Mutations in a nanobody designed against a Fulvivirga imtechensis protein

The target was the DUF3237 domain-containing protein of Fulvivirga imtechensis.

Target sequence: MNESALLFEEEVRLTNVKEYGFSWERFASGKEPIPAEGLRFDIHFEGDVSGDLVAGTIKGVDYLTVRADGRLFLQLYAAITTNDGAVISVTESGINDNGHLRLNMDFHANDDRYRWLNHKHVWGLGTVNFETGEVKIKGYHR

Starting nanobody, numbered sequentially along the chain: DVQLQESGGGLVQAGGSLRLSCAASGSISSFLVMGWWRQAPGKEREFVARIDKDGTTDLADSVKGRFTISIDSAENTLALQMNRLKPEDTAVYYCFAFNAQFYWGQGTQVTVSS

The two are predicted to dock like this:
Amino acid sequence: MNESALLFEEEVRLTNVKEYGFSWERFASGKEPIPAEGLRFDIHFEGDVSGDLVAGTIKGVDYLTVRADGRLFLQLYAAITTNDGAVISVTESGINDNGHLRLNMDFHANDDRYRWLNHKHVWGLGTVNFETGEVKIKGYHR
Amino acid sequence: DVQLQESGGGLVQAGGSLRLSCAASGSISSFLVMGWWRQAPGKEREFVARIDKDGTTDLADSVKGRFTISIDSAENTLALQMNRLKPEDTAVYYCFAFNAQFYWGQGTQVTVSS
């Protein structure tokens, strides 16, 4: 266990899946081979961010890659709109292992209230439930 | 680090039965779907059977009525009961599990002699 501090929590849900010629249902069915080139999905999400230092809403897209062996590699781009009106860019990358998310998070903020985020090393630990579309993530920093 | 290990394969005469098992290193209840694929020599892999968390099953047409898929939560295993085996069922059988991504076993050989 790290000496890390909890920075925020996210509660989001998956809202839409853009497919590129191979449906999510076919992929998740387990009845069809994954093509050698893998699969691509854009998975849209939105929800809430809560924390003493950062709170608001978040909306973004996971530009998900599925490799031919069925492993997922996540690349997310999102924006946090804070309760006090700032907009913060978030870039996330990582993996989903059996519904457990491990993410690196990079922030960009020009608003003076949030510029301190530019200097933080943030990582996320979370869970995703594809049956309900619910995603919960805790962001930690040092 | 999900790991799957198949067992129960072997040689059997046509008309006979075999029961395959798949053990998982993590809790089997965490998977949304589990199932079996097979690959005969010189052929592409083909779907055999799947079962979801709710117990709903789906089987390939070629094995319907002969194979049964089930989960034993107490033993943390997936099973494939194979009855009335035919030489055409000869293949390496692979267990899979899915939650967000797929996990595969190493495979177990089933050989059905005439």

All structures and binding effects reported here were computed, not measured.

The first candidate carried D58E in CDR2 of the starting design, the initial template. Asp58 had packed against target Lys31 and formed a salt bridge with it. The prediction was that D58E weakened binding. Glu58 kept both interactions, although binder Phe31 lost contact with target Asn98. The longer side chain may have shifted the nanobody, but the local contacts did not explain the result.

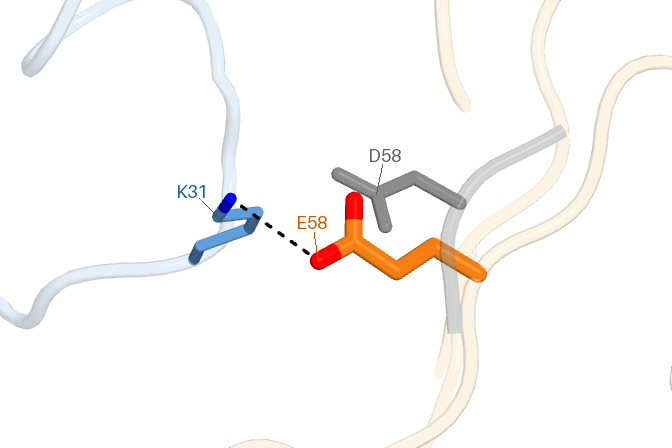
D58E beside target Lys31, with the old side chain in gray, the new one in orange and target residues in blue. The close-ups each come from a single predicted structure, whose polar contacts are dashed; the text follows the consensus of the predictions, so the two can differ.

D58A replaced the same partner of target Lys31 with alanine. All told, this variant was predicted to bind far more weakly than the template. No reliable pose emerged. Since glutamate had cost less, a negative charge facing the lysine probably mattered.

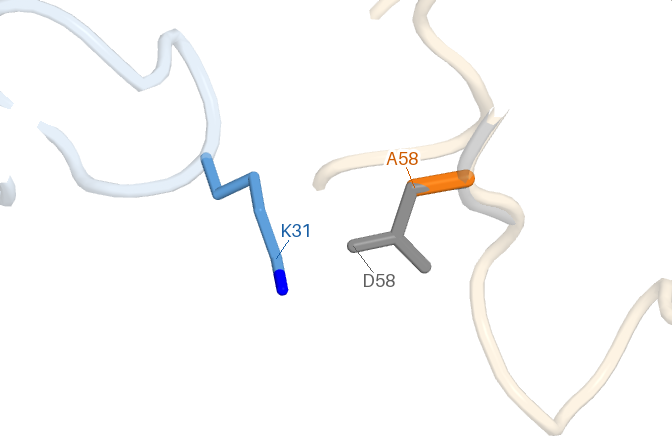
D58A overlaid on the template pose, with target Lys31.

Y103E altered a CDR3 tyrosine that hydrogen-bonded to target Asp97 and the backbone of Asn98. In short, binding was likely worse. Glu103 lay against Asn98 without either bond, and binder Val2, Ser30 and Phe31 all lost hold of that residue. A carboxylate was probably a poor neighbor for the acidic Asp97.

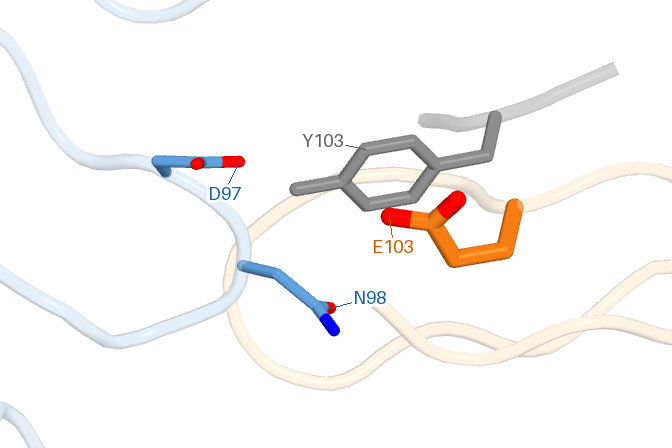
Y103E with target Asp97 and Asn98.

N99R changed a CDR3 asparagine that rested on target Asn98 and made hydrogen bonds to it, including to its backbone. The candidate was rated as probably a much poorer binder. Its placement was uncertain, and the long, charged arginine may have been unable to reproduce the close pairing of a small amide.

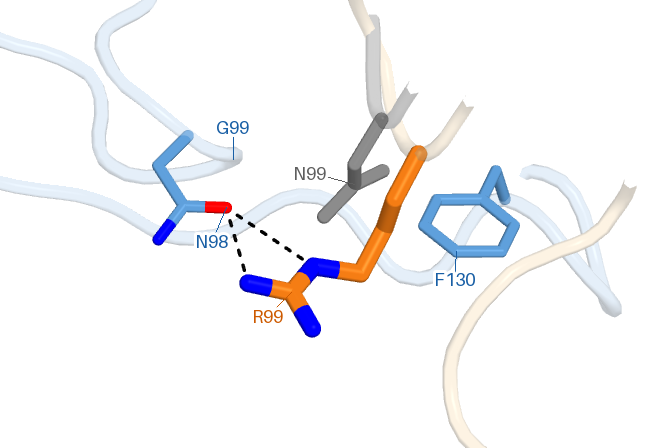
N99R with target Asn98, Gly99 and Phe130.

F96D, also in CDR3, replaced a ring that lay against target Gly30. This mutation tended to worsen modelled binding sharply. No dependable complex was obtained. Glycine offers an exposed backbone for a flat ring to cover, whereas aspartate would presumably have left an unpaired charge there.

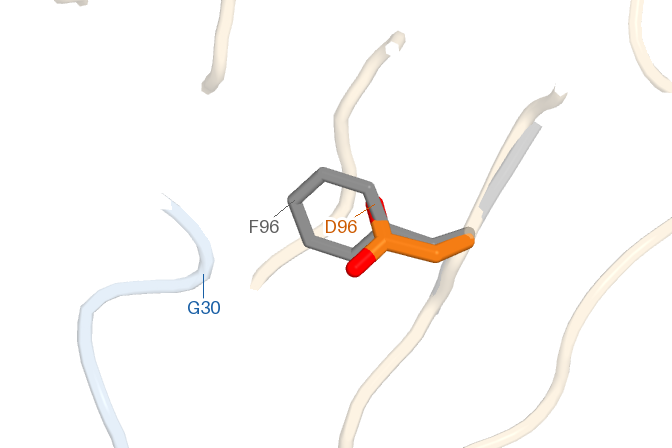
F96D overlaid on the template pose, with target Gly30.

Q101R altered a CDR3 glutamine that contacted target Arg71 and Leu72 and hydrogen-bonded to the Leu72 backbone. Compared with the template, it produced much looser predicted binding. The pose could not be established, but repulsion from Arg71 and loss of the amide were plausible causes.

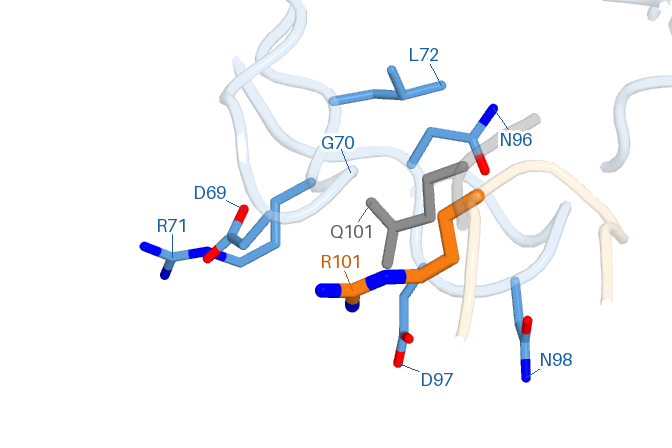
Q101R with target Arg71, Leu72 and nearby residues.

F98L exchanged the CDR3 phenylalanine that sat on the target's helical residues Phe27 and Ala28. The expectation was that it greatly weakened binding. No trustworthy pose was found. Leucine is also hydrophobic, so the site appeared to need the breadth or flatness of an aromatic ring.

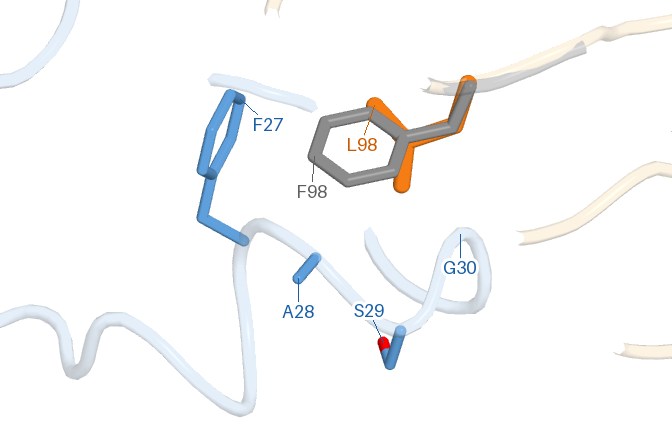
F98L overlaid on the template pose, with target Phe27 through Gly30.

R50Y changed a CDR2 arginine that touched target Ser29 and Lys31 and hydrogen-bonded to the Ser29 backbone. Overall, the variant was computed to bind far more weakly. Its binding geometry remained unresolved. A rigid tyrosine may have been unable to reach the backbone as the flexible arginine had.

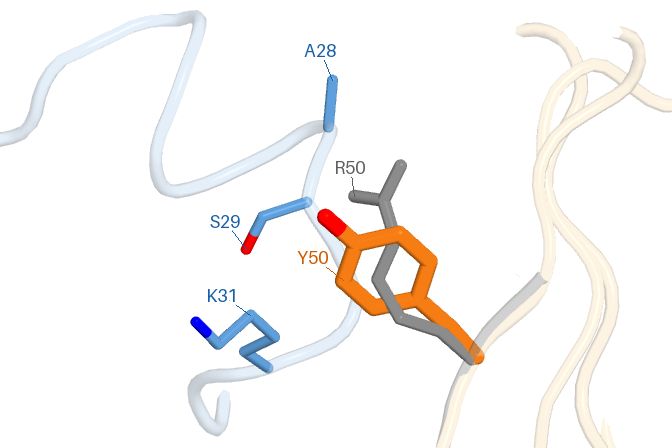
R50Y overlaid on the template pose, with target Ala28, Ser29 and Lys31.

N99D returned to the asparagine hydrogen-bonded to target Asn98. In brief, binding was likely much worse, and the pose was again unreliable. Aspartate matches asparagine in size but is charged and lacks a side-chain hydrogen-bond donor. Together with N99R, this suggested a need for a compact, neutral amide.

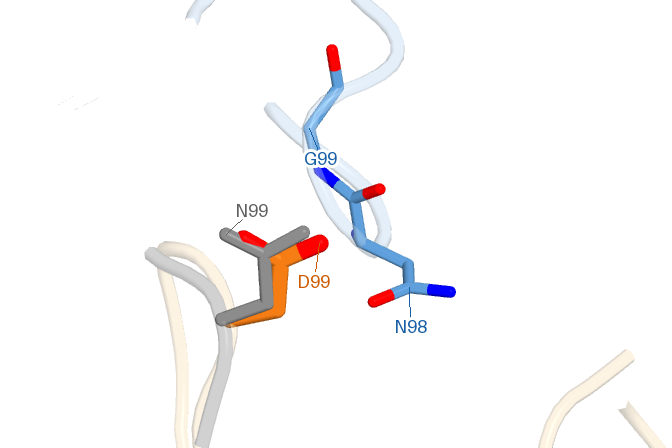
N99D overlaid on the template pose, with target Asn98 and Gly99.

V33F enlarged a CDR1 valine that only grazed target Ala28 and Ser29. The candidate was judged probably a better binder and became the template. Phe33 covered Ala28, Ser29 and Gly30, apparently filling space that valine had left open. Binder Tyr103 also gained contact with target Arg71, and binder Trp104 hydrogen-bonded to the target's Asp69 backbone. In exchange, binder Arg50 stopped packing against Ser29 and Lys31, and binder Ala100 left target Asn96.

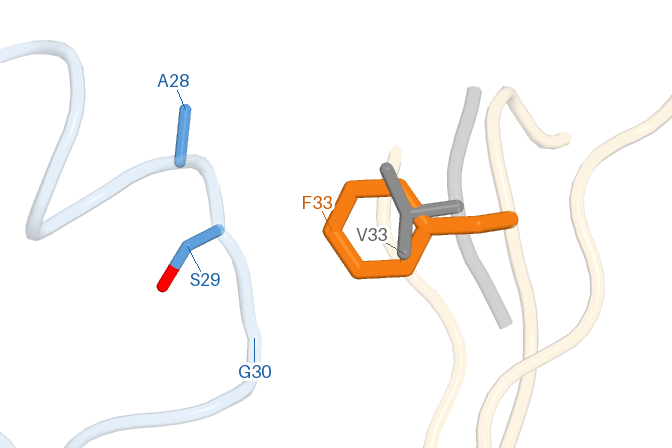
V33F with target Ala28, Ser29 and Gly30.

F96W was introduced into this new template, where Phe96 made only marginal contact with target Gly30. The mutation tended to reduce predicted binding severely, and no credible pose resulted. The larger indole may have crowded the site. With aspartate also disfavored, both size and nonpolar character seemed to matter.

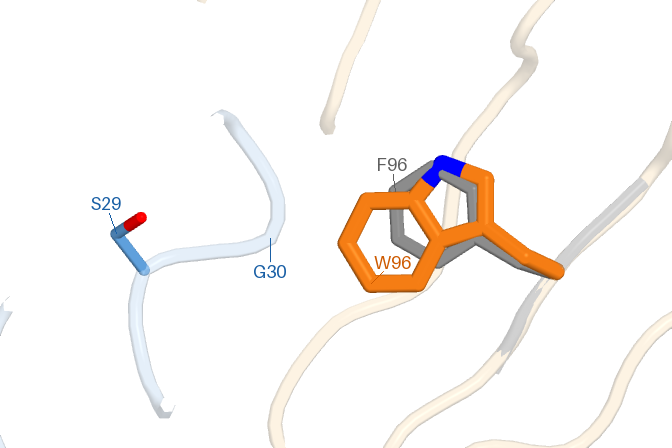
F96W overlaid on the template pose, with target Ser29 and Gly30.

Y103P replaced the tyrosine that now lay against target Arg71 and Asn98 while bonding to Asp97 and the Asn98 backbone. Relative to the template, it gave much looser modelled binding. The complex was poorly defined. Like glutamate, proline lacked the ring and hydroxyl, and it may also have distorted CDR3.

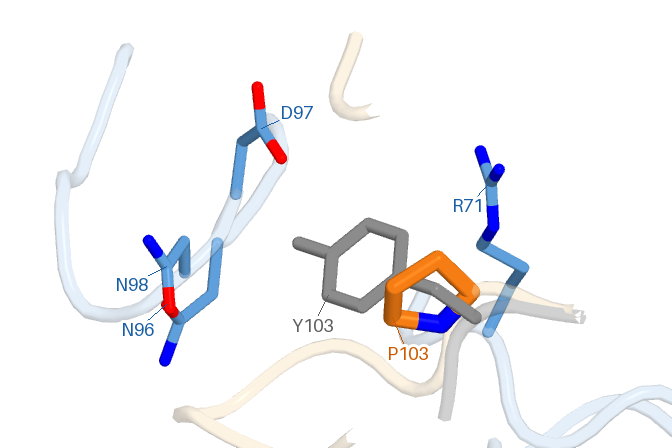
Y103P overlaid on the template pose, with target Arg71, Asn96, Asp97 and Asn98.

F102Y added a hydroxyl to a CDR3 ring that contacted target Phe27, Gly30, Ile34 and Gly70, at a position whose backbone bonded to that of Gly70. The prediction was that it greatly strengthened binding, and the candidate, retaining V33F, became the template. Tyr102 kept these contacts, added hydrogen bonds to the backbones of Phe27 and Gly30, and bonded through its own backbone to target Arg71. The hydroxyl probably satisfied polar backbone groups without disturbing the ring's fit.

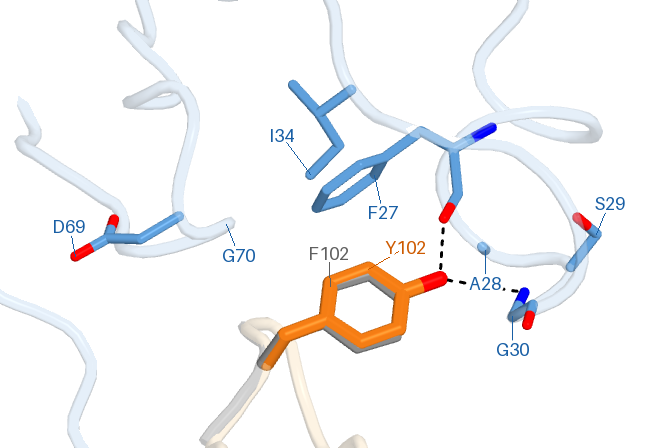
F102Y with target Phe27, Gly30, Ile34, Gly70 and nearby residues.

F33S replaced the ring covering target Ala28, Ser29 and Gly30. On balance, this variant was expected to bind far more weakly than the template. Ser33 made no persistent contact with the target. The results for serine, valine and phenylalanine together suggested that this position rewarded nonpolar bulk able to reach the target surface.

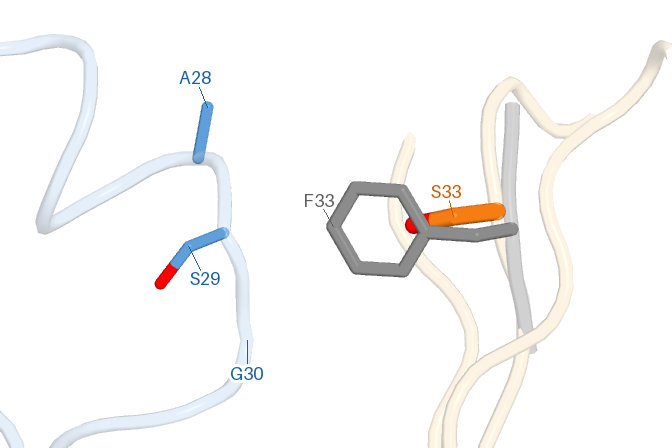
F33S with target Ala28, Ser29 and Gly30.

A100N enlarged a CDR3 alanine that rested on target Phe130. In short, binding was likely about the same, and the template was kept. Asn100 still touched Phe130 and gained packing and a hydrogen bond with target Asn96, while binder Val2 and Phe31 lost contact with target Asn98. These changes may have offset each other.

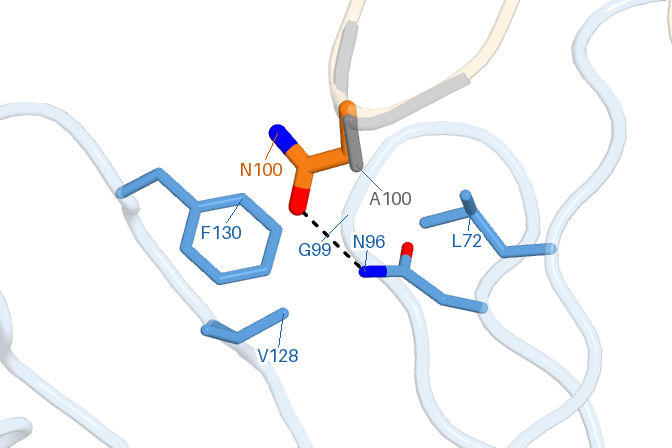
A100N with target Asn96, Phe130 and nearby residues.

F31Y added a hydroxyl to the CDR1 ring lying against target Asn98. It was rated as probably a neutral change and was not carried forward. Tyr31 kept that contact, while binder Val2 lost its own. Unlike the hydroxyl at position 102, this one found no hydrogen-bond partner on the target, which may explain the lack of benefit.

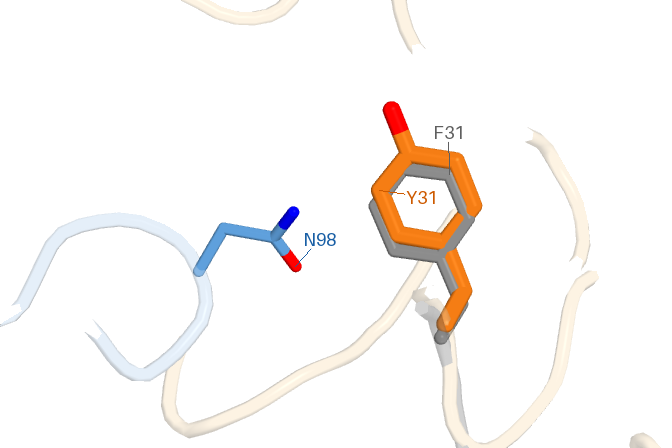
F31Y with target Asn98.

L32I changed a CDR1 leucine that had no consistent target contact in the template. This mutation tended to leave predicted binding unchanged and was not retained. Ile32 only brushed target Glu131, and binder Val2 again left target Asn98. The position was probably too peripheral for so conservative an exchange to matter.

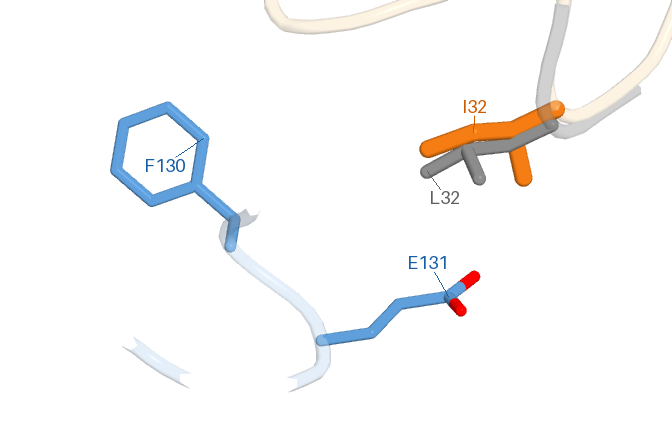
L32I with target Phe130 and Glu131.

The best design was V33F+F102Y, which had a confidently modelled interface and was predicted to bind far better than the starting nanobody.

Final sequence: DVQLQESGGGLVQAGGSLRLSCAASGSISSFLFMGWWRQAPGKEREFVARIDKDGTTDLADSVKGRFTISIDSAENTLALQMNRLKPEDTAVYYCFAFNAQYYWGQGTQVTVSS

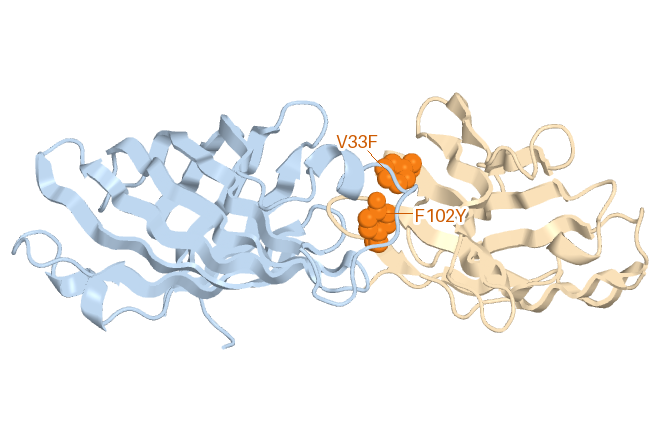
The final complex, with the target in pale blue, the binder in pale orange and the mutated side chains as orange spheres.

The predictions favored aromatic cover over the target's Phe27 to Gly30 stretch, supplied by binder Phe33, Phe96, Phe98 and Tyr102, whose hydroxyl could also engage the backbone. Beside these, they favored arginine at binder position 50 for the target's Ser29 backbone and aspartate at 58 for its Lys31. Framework residues Trp37 and Phe47 also contacted this loop but were not varied. Along the target's Arg71, Leu72, Asp97 and Asn98, the preference was for neutral hydrogen-bonding side chains, namely binder Asn99, Gln101 and Tyr103.

Binder positions 31, 32 and 100 tolerated the modest changes tried, without predicted gain. The changes to avoid, on these predictions, were charges at 96, 99, 101 or 103, proline at 103, tyrosine at 50, smaller side chains at 33 or 98, a larger ring at 96, and lengthening or removing the acid at 58.